Side-chain substitutions in a minibinder against a Vibrio DNAase

The target was a DNAase from Vibrio, with the sequence: MIEIKTSDKSSCEALKKAFWACPDDHQIMIGEIAAGRVSIYRVFDTSHDVLIAGEVVGDAYFIWGAAGRGLVPALIEFKKYVRGAGLEKMTGITYFPAVARLCKKIGEIEKGTVSHITVGVD

The starting minibinder had the sequence: MDLTIKEEKDPELGIKAYEVRDKDGKIWFVILAKGDNYIIYSANTKGLLTREFLEEILSKVGLKLQ

Predicted starting complex, target first:
């Protein structure tokens, strides 16, 4: 199930921990939500309950941050939602190689100073 | 269940990453820890996310279930 949480302040605050490696980005995200560019979704079922914040960038949904339980099953559900919106992929970055390796089950990883994750919606 | 925990440190960020794998090398969890706070990212939709299991895993890395 997917709920829109873009205007929910507690959801935005709960996402703060997703920005431990880049705390200034959480402050920037607050401004981008107010500007209408960033959205927040709650993606949940029996197996997962994850908040996802992001924005449409070209043909992709760029995930600014995600927090909650069951990240991989939540992303599998959310990619169907992104496909239904007419986008071709979900994208994101992580400062933690272990998180990138976790996401390798569902996406492509490009390593560098940070890891770039791309999940095709097909 | 026979799980192994591998710690990866990032000294610049003061954050520890714990990669929890089964005997076949499949990642079950990634735990990010900053002081007493933590985030759990899980791959397993049917994983053992009972309170008792989480307490056991977290205690092995010096954390308490919140």
């Amino acid at each position: 199930m997917i709920e829109i949480k873009t205007s929910d302040k507690s959801s935005c605050e709960a996402l703060k921990k997703a920005f431990w490696a880049c705390p200034d980005d959480h402050q920037i995200m607050i401004g981008e939500i107010a500007a209408g560019r960033v959205s927040i979704y709650r993606v949940f079922d029996t197996s997962h309950d994850v908040l996802i914040a992001g924005e449409v960038v070209g043909d992709a949904y760029f995930i600014w941050g995600a927090a909650g339980r069951g990240l991989v099953p939540a992303l599998i559900e959310f990619k169907k939602y992104v496909r239904g919106a007419g986008l071709e992929k979900m994208t994101g970055i992580t400062y933690f190689p272990a998180v990138a390796r976790l996401c390798k089950k569902i996406g492509e990883i490009e390593k560098g100073t940070v890891s770039h994750i791309t999940v095709g919606v097909d | 269940m026979d799980l192994t925990i591998k710690e990866e440190k990032d000294p610049e960020l003061g954050i520890k990453a714990y990669e929890v794998r089964d005997k076949d090398g499949k990642i079950w969890f990634v735990i990010l820890a900053k002081g007493d706070n933590y985030i759990i990212y899980s791959a397993n939709t049917k994983g053992l996310l009972t309170r008792e299991f989480l307490e056991e895993i977290l205690s092995k890395v010096g954390l308490k279930l919140q």

All structures and effects on binding were predicted computationally rather than measured.

The first mutant changed alanine 43 to aspartate in the binder's fourth strand, and the modelled interface improved. Ala43 had only grazed the target's Val72, Pro73 and Leu102, whereas Asp43 rested against Val72 and formed a salt bridge with target Lys105. This charge pairing probably explained the gain, and the mutant became the baseline for further substitutions.

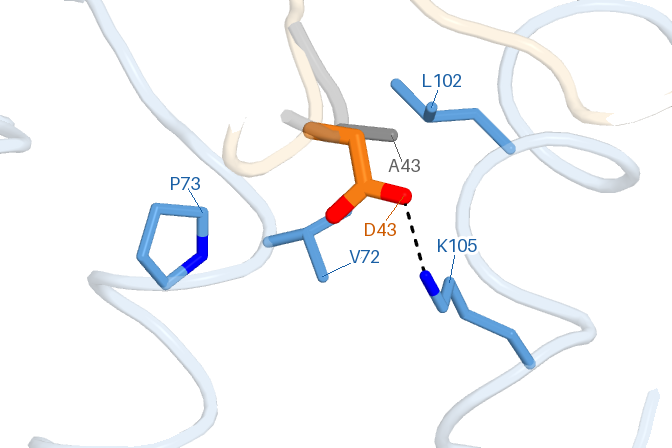
Alanine 43 to aspartate, with the old side chain in gray, the new one in orange and target Val72, Pro73, Leu102 and Lys105 in blue. Only one of the repeated predictions is pictured each time, with dashes for its possible hydrogen bonds; the text counts only contacts that most of the models share.

Changing isoleucine 40 to arginine in the same strand, with asparagine 44 to valine in the following loop, had a strongly negative predicted effect. Ile40 had lain at the edge of target Gly68, and Asn44 against target Pro73. The mutant could not be placed reliably on the target, so its contacts offered no explanation.

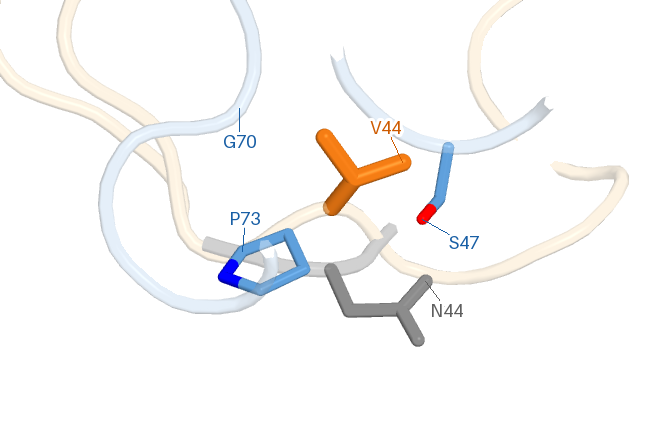
Asparagine 44 to valine, near target Ser47, Gly70 and Pro73.

With serine 42 to tyrosine, also in the fourth strand, the modelled interface deteriorated sharply. Ser42 had hydrogen-bonded to the backbone of target Gly70 while its own backbone paired with target Leu71 and Val72. No dependable binding arrangement emerged, suggesting that an aromatic ring was too bulky where the chains ran so close.

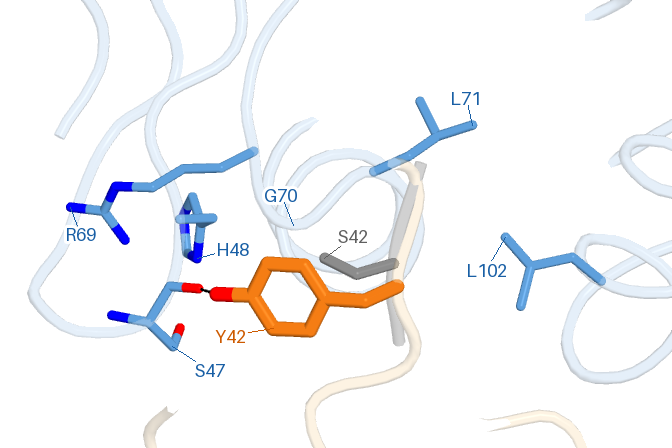
Serine 42 to tyrosine, beside target Arg69, Gly70 and Leu71.

The predicted effect of asparagine 37 to aspartate, earlier in that strand, was positive. Asp37 kept the contact with target Trp20 and added a salt bridge to target Lys17, supplying charge with little change in shape. This apparently outweighed the lost contact between binder Asn44 and target Pro73, and the substitution was retained.

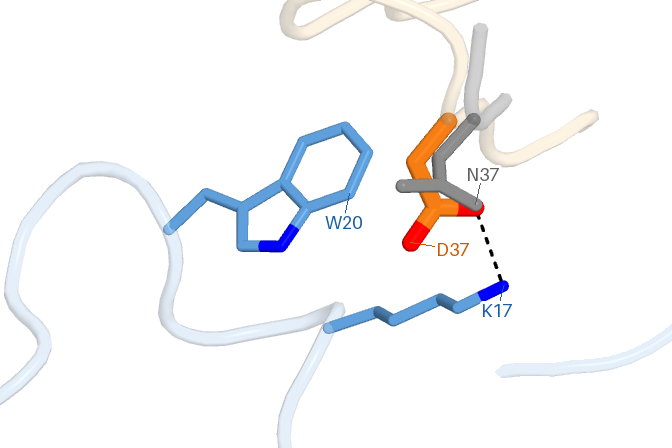
Asparagine 37 to aspartate, with target Lys17 and Trp20.

The next mutant combined aspartate 10 to phenylalanine in the first strand with lysine 26 to glutamate in a loop, and the modelled interface improved. Asp10 had lacked a stable partner, but Phe10 lay against the target's nonpolar Phe96 and Pro97. Glu26 replaced a likely repulsion from target Lys105 with a salt bridge, although binder Glu8 lost its bridge to target Arg101. Either substitution could have produced the gain, and both entered the baseline.

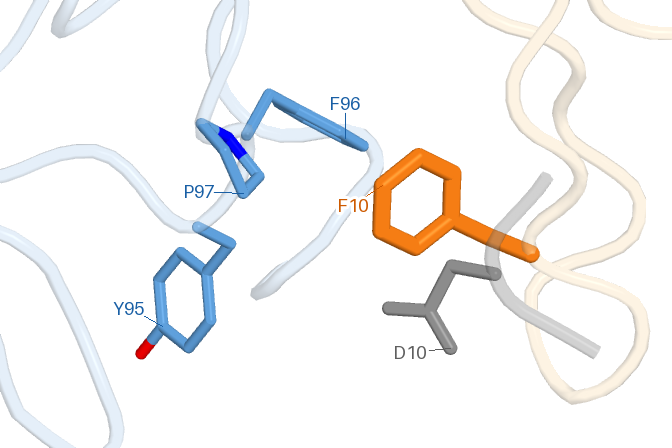
Aspartate 10 to phenylalanine, beside target Tyr95, Phe96 and Pro97.

Lysine 34 to arginine, in the third strand, left the modelled interface essentially unchanged. Both long, positively charged side chains leaned on target Trp20, and the baseline kept lysine.

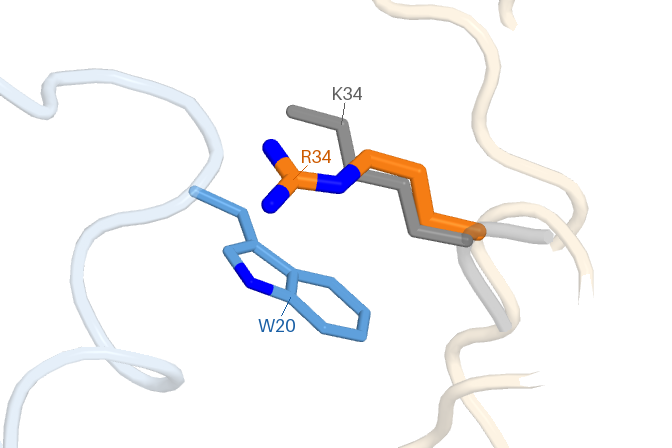
Lysine 34 to arginine, next to target Trp20.

Four substitutions were then combined: lysine 34 to isoleucine, aspartate 37 to methionine, tyrosine 41 to phenylalanine and lysine 46 to tyrosine. Their predicted effect was strongly negative. They removed the charge that paired Asp37 with target Lys17 and the hydroxyl through which Tyr41, in the fourth strand, bonded to the backbone of target Ala66. Lys34 had contacted target Trp20, while the loop residue Lys46 had scarcely reached target Lys105. The missing polar groups were plausible causes, but no trustworthy complex was obtained to support this.

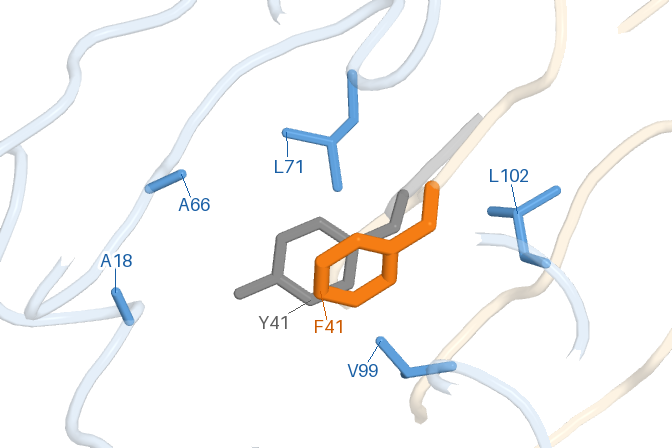
Tyrosine 41 to phenylalanine, among target Ala66, Leu71 and Val99.

Changing serine 42 to aspartate improved the modelled interface. Asp42 preserved serine's hydrogen bonds and also lay against target Arg69, forming a salt bridge, while binder Thr45 lost contact with target Pro73. Unlike tyrosine, aspartate appeared small enough to fit and could use the neighbouring positive charge. It was carried forward.

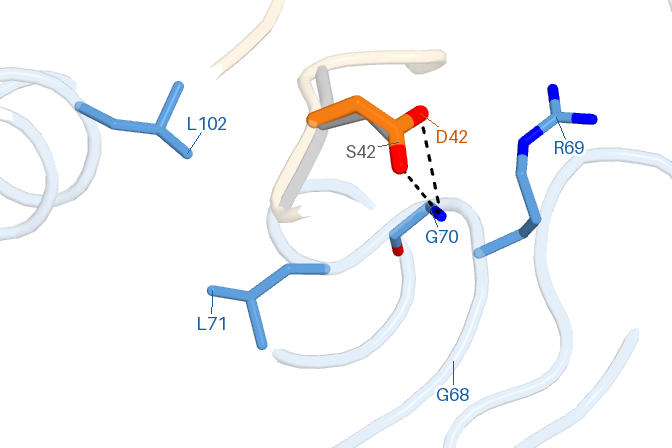
Serine 42 to aspartate, with target Arg69, Gly70 and Leu71.

The loop substitution leucine 49 to valine had a neutral predicted effect. A backbone hydrogen bond to target Arg69 gave way to a glancing contact, perhaps offset by the return of binder Thr45 to target Pro73. The baseline stayed as it was.

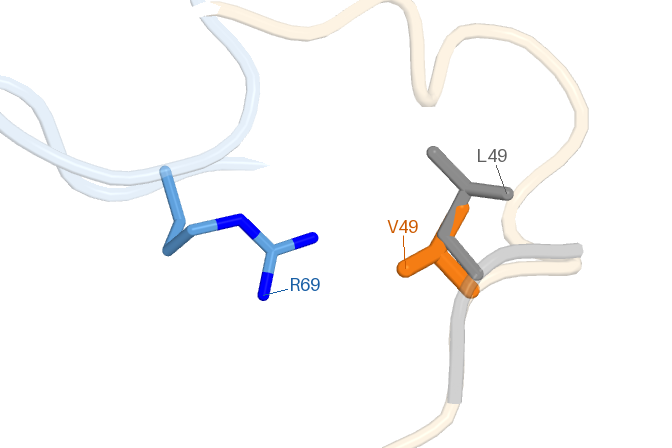
Leucine 49 to valine, near target Arg69.

When leucine 49 to valine was combined with leucine 3 to tyrosine, tryptophan 28 to leucine and isoleucine 40 to valine, the predicted effect was positive. Positions 3 and 28, in the first and third strands, had no lasting target contact before or after. Val40 settled against target Arg69, whereas isoleucine had only skimmed Gly68. Val49 kept the backbone bond to Arg69, and binder Thr45 regained target Pro73. The gain could not be assigned to one substitution, and all four joined the baseline.

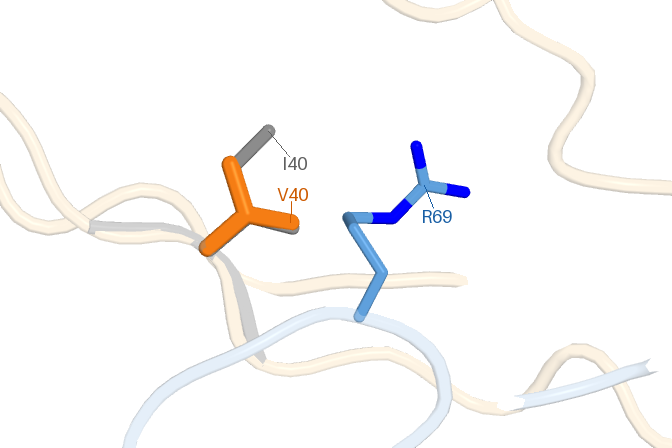
Isoleucine 40 to valine, beside target Arg69.

Isoleucine 15 to methionine, in the second strand, made no appreciable difference to the modelled interface. Both hydrophobic side chains covered target Trp20 and Phe96, and isoleucine was retained.

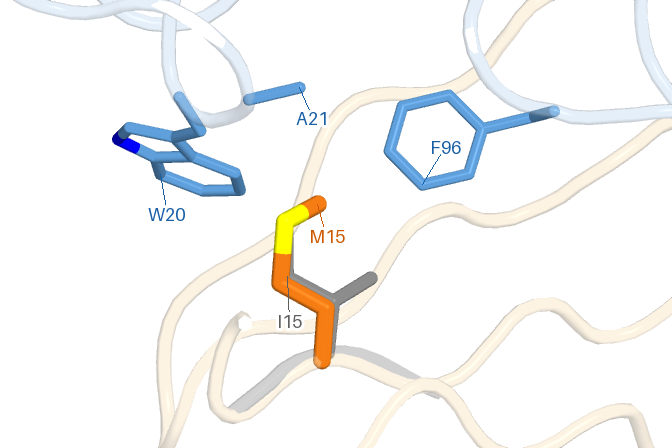
Isoleucine 15 to methionine, with target Trp20, Ala21 and Phe96.

A mutant carrying leucine 13 to asparagine, tyrosine 41 to leucine, aspartate 43 to tyrosine and asparagine 44 to threonine had a strongly negative predicted effect. The loop residue Leu13 had nestled against target Ala21 and Phe96, but asparagine made only marginal contacts. Leu41 still met target Leu71 and Val99 without the hydrogen bond to Ala66. Tyr43 lost the salt bridge to target Lys105, and Thr44 the bond to the backbone of target Ser47. Several of these losses may have contributed.

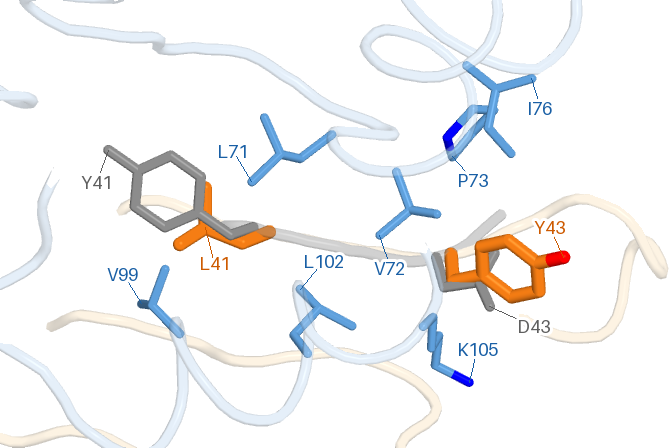
Aspartate 43 to tyrosine and tyrosine 41 to leucine, among target Leu71, Val72, Val99 and Lys105.

With glutamate 19 to tryptophan, glutamate 26 to arginine, isoleucine 27 to valine and isoleucine 39 to glutamate, the modelled interface deteriorated severely. Trp19, in the second strand, lay across target Pro97, Ala98 and Arg101 but forfeited the salt bridge to that arginine, and Arg26 lost the bridge to target Lys105. Val27 kept its loop contacts. Glu39, in the fourth strand, still touched target Lys17 and Ala67 without forming a salt bridge. Poorer charge matching was a likely cause, though no substitution was tested alone.

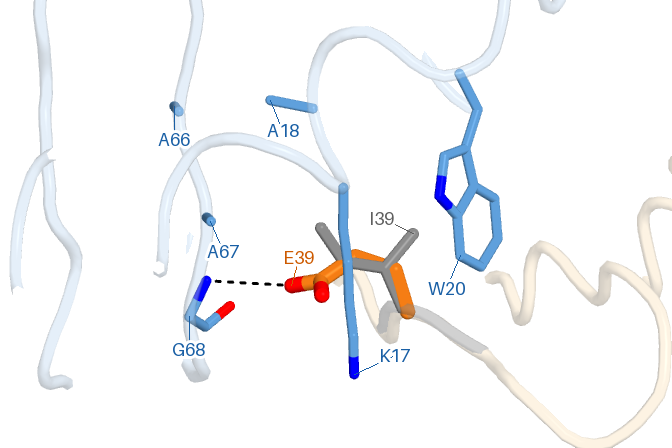
Isoleucine 39 to glutamate, near target Lys17, Trp20 and Ala67.

For lysine 34 to leucine, the predicted effect was neutral. Leucine also rested on target Trp20, suggesting that this contact depended more on hydrocarbon than on charge. It was not adopted.

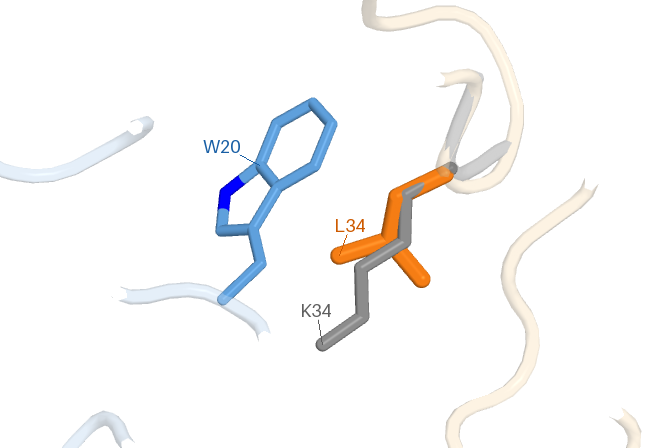
Lysine 34 to leucine, beside target Trp20.

Pairing isoleucine 15 to glutamate with lysine 34 to arginine made the modelled interface deteriorate. Glu15 remained against target Trp20 and Phe96, while Arg34 kept its contact with Trp20 and bonded to that residue's backbone. Since arginine alone had been neutral on an earlier baseline, the likelier cause was a carboxylate placed against aromatic rings, where it would be partly deprived of water.

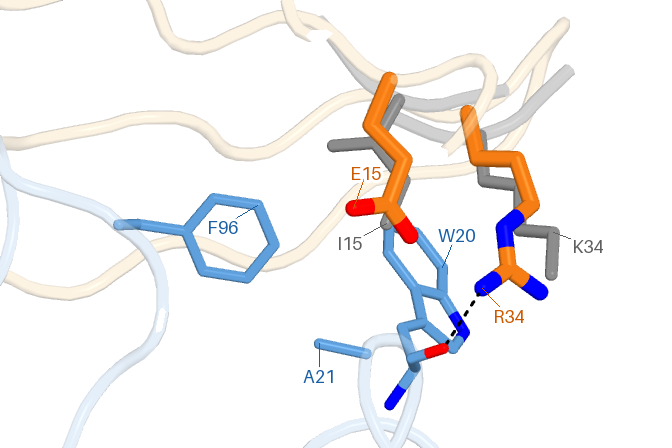
Isoleucine 15 to glutamate and lysine 34 to arginine, with target Trp20, Ala21 and Phe96.

Valine 30 to tyrosine, in the third strand, had a large negative predicted effect. Valine had contacted target Ala98, and tyrosine also reached Phe96 and Val99. However, binder Phe10, Glu19 and Leu32 lost their respective contacts with target Pro97, Ala98 and Val99, as though the larger ring had wedged the surfaces apart.

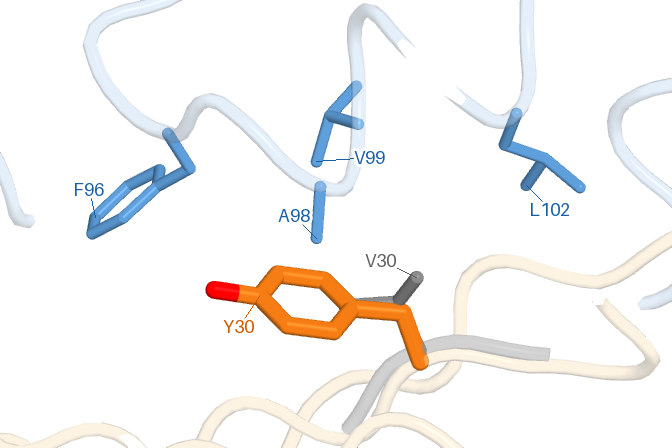
Valine 30 to tyrosine, among target Phe96, Ala98, Val99 and Leu102.

After leucine 32 to alanine and lysine 34 to phenylalanine, both in the third strand, the modelled interface deteriorated. Ala32 kept target Phe96 but no longer reached Val99, and Phe34 stayed on target Trp20. Hydrogen bonds to target Ala66 and Ser47 also disappeared. Because position 34 had tolerated other residues, shortening Leu32 seemed the likelier cause, although phenylalanine was not tested separately.

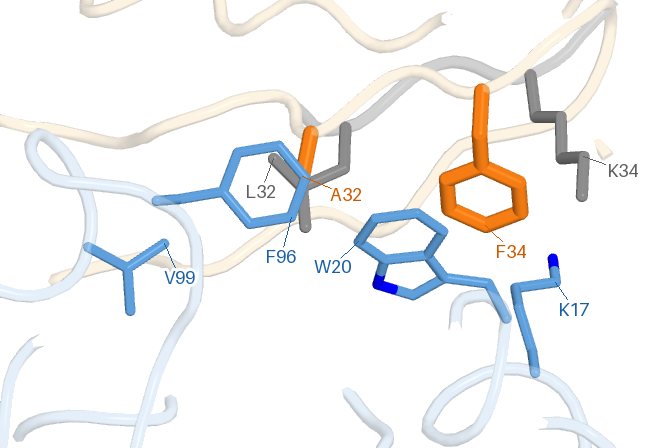
Leucine 32 to alanine and lysine 34 to phenylalanine, near target Trp20, Phe96 and Val99.

The best design carried Tyr3, Phe10, Glu26, Leu28, Asp37, Val40, Asp42, Asp43 and Val49. Its interface was modelled with confidence and was greatly improved over the start. Its sequence was: MDYTIKEEKFPELGIKAYEVRDKDGEILFVILAKGDDYIVYDDNTKGLVTREFLEEILSKVGLKLQ

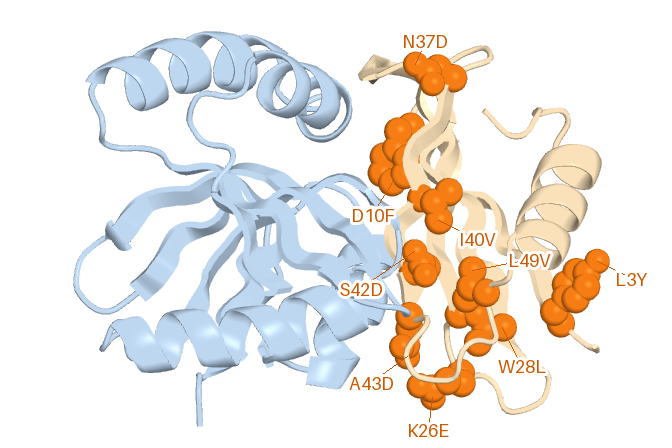
The final complex, with the target in pale blue, the binder in pale orange and side chains that differ from the start as orange spheres.

Overall, the predictions favored acidic binder residues facing the target's basic ones: Asp37 with Lys17, Asp42 with Arg69, Glu19 with Arg101, and Glu26 and Asp43 with Lys105. They also favored hydrophobic side chains at binder positions 10, 13, 15 and 32, covering the target surface formed by Trp20, Phe96, Pro97 and Val99. In the binder's fourth strand, the preferred designs kept a compact residue at 42, where the backbones paired, and Tyr41 with its hydrogen bond to target Ala66. Position 34 accepted lysine, arginine or leucine. The predictions argued against bulky rings at binder positions 30 and 42 and, less directly because the substitutions came in groups, against a negative charge at 15, a shortened side chain at 32 and the removal of the acidic partners of target Lys17, Arg101 and Lys105.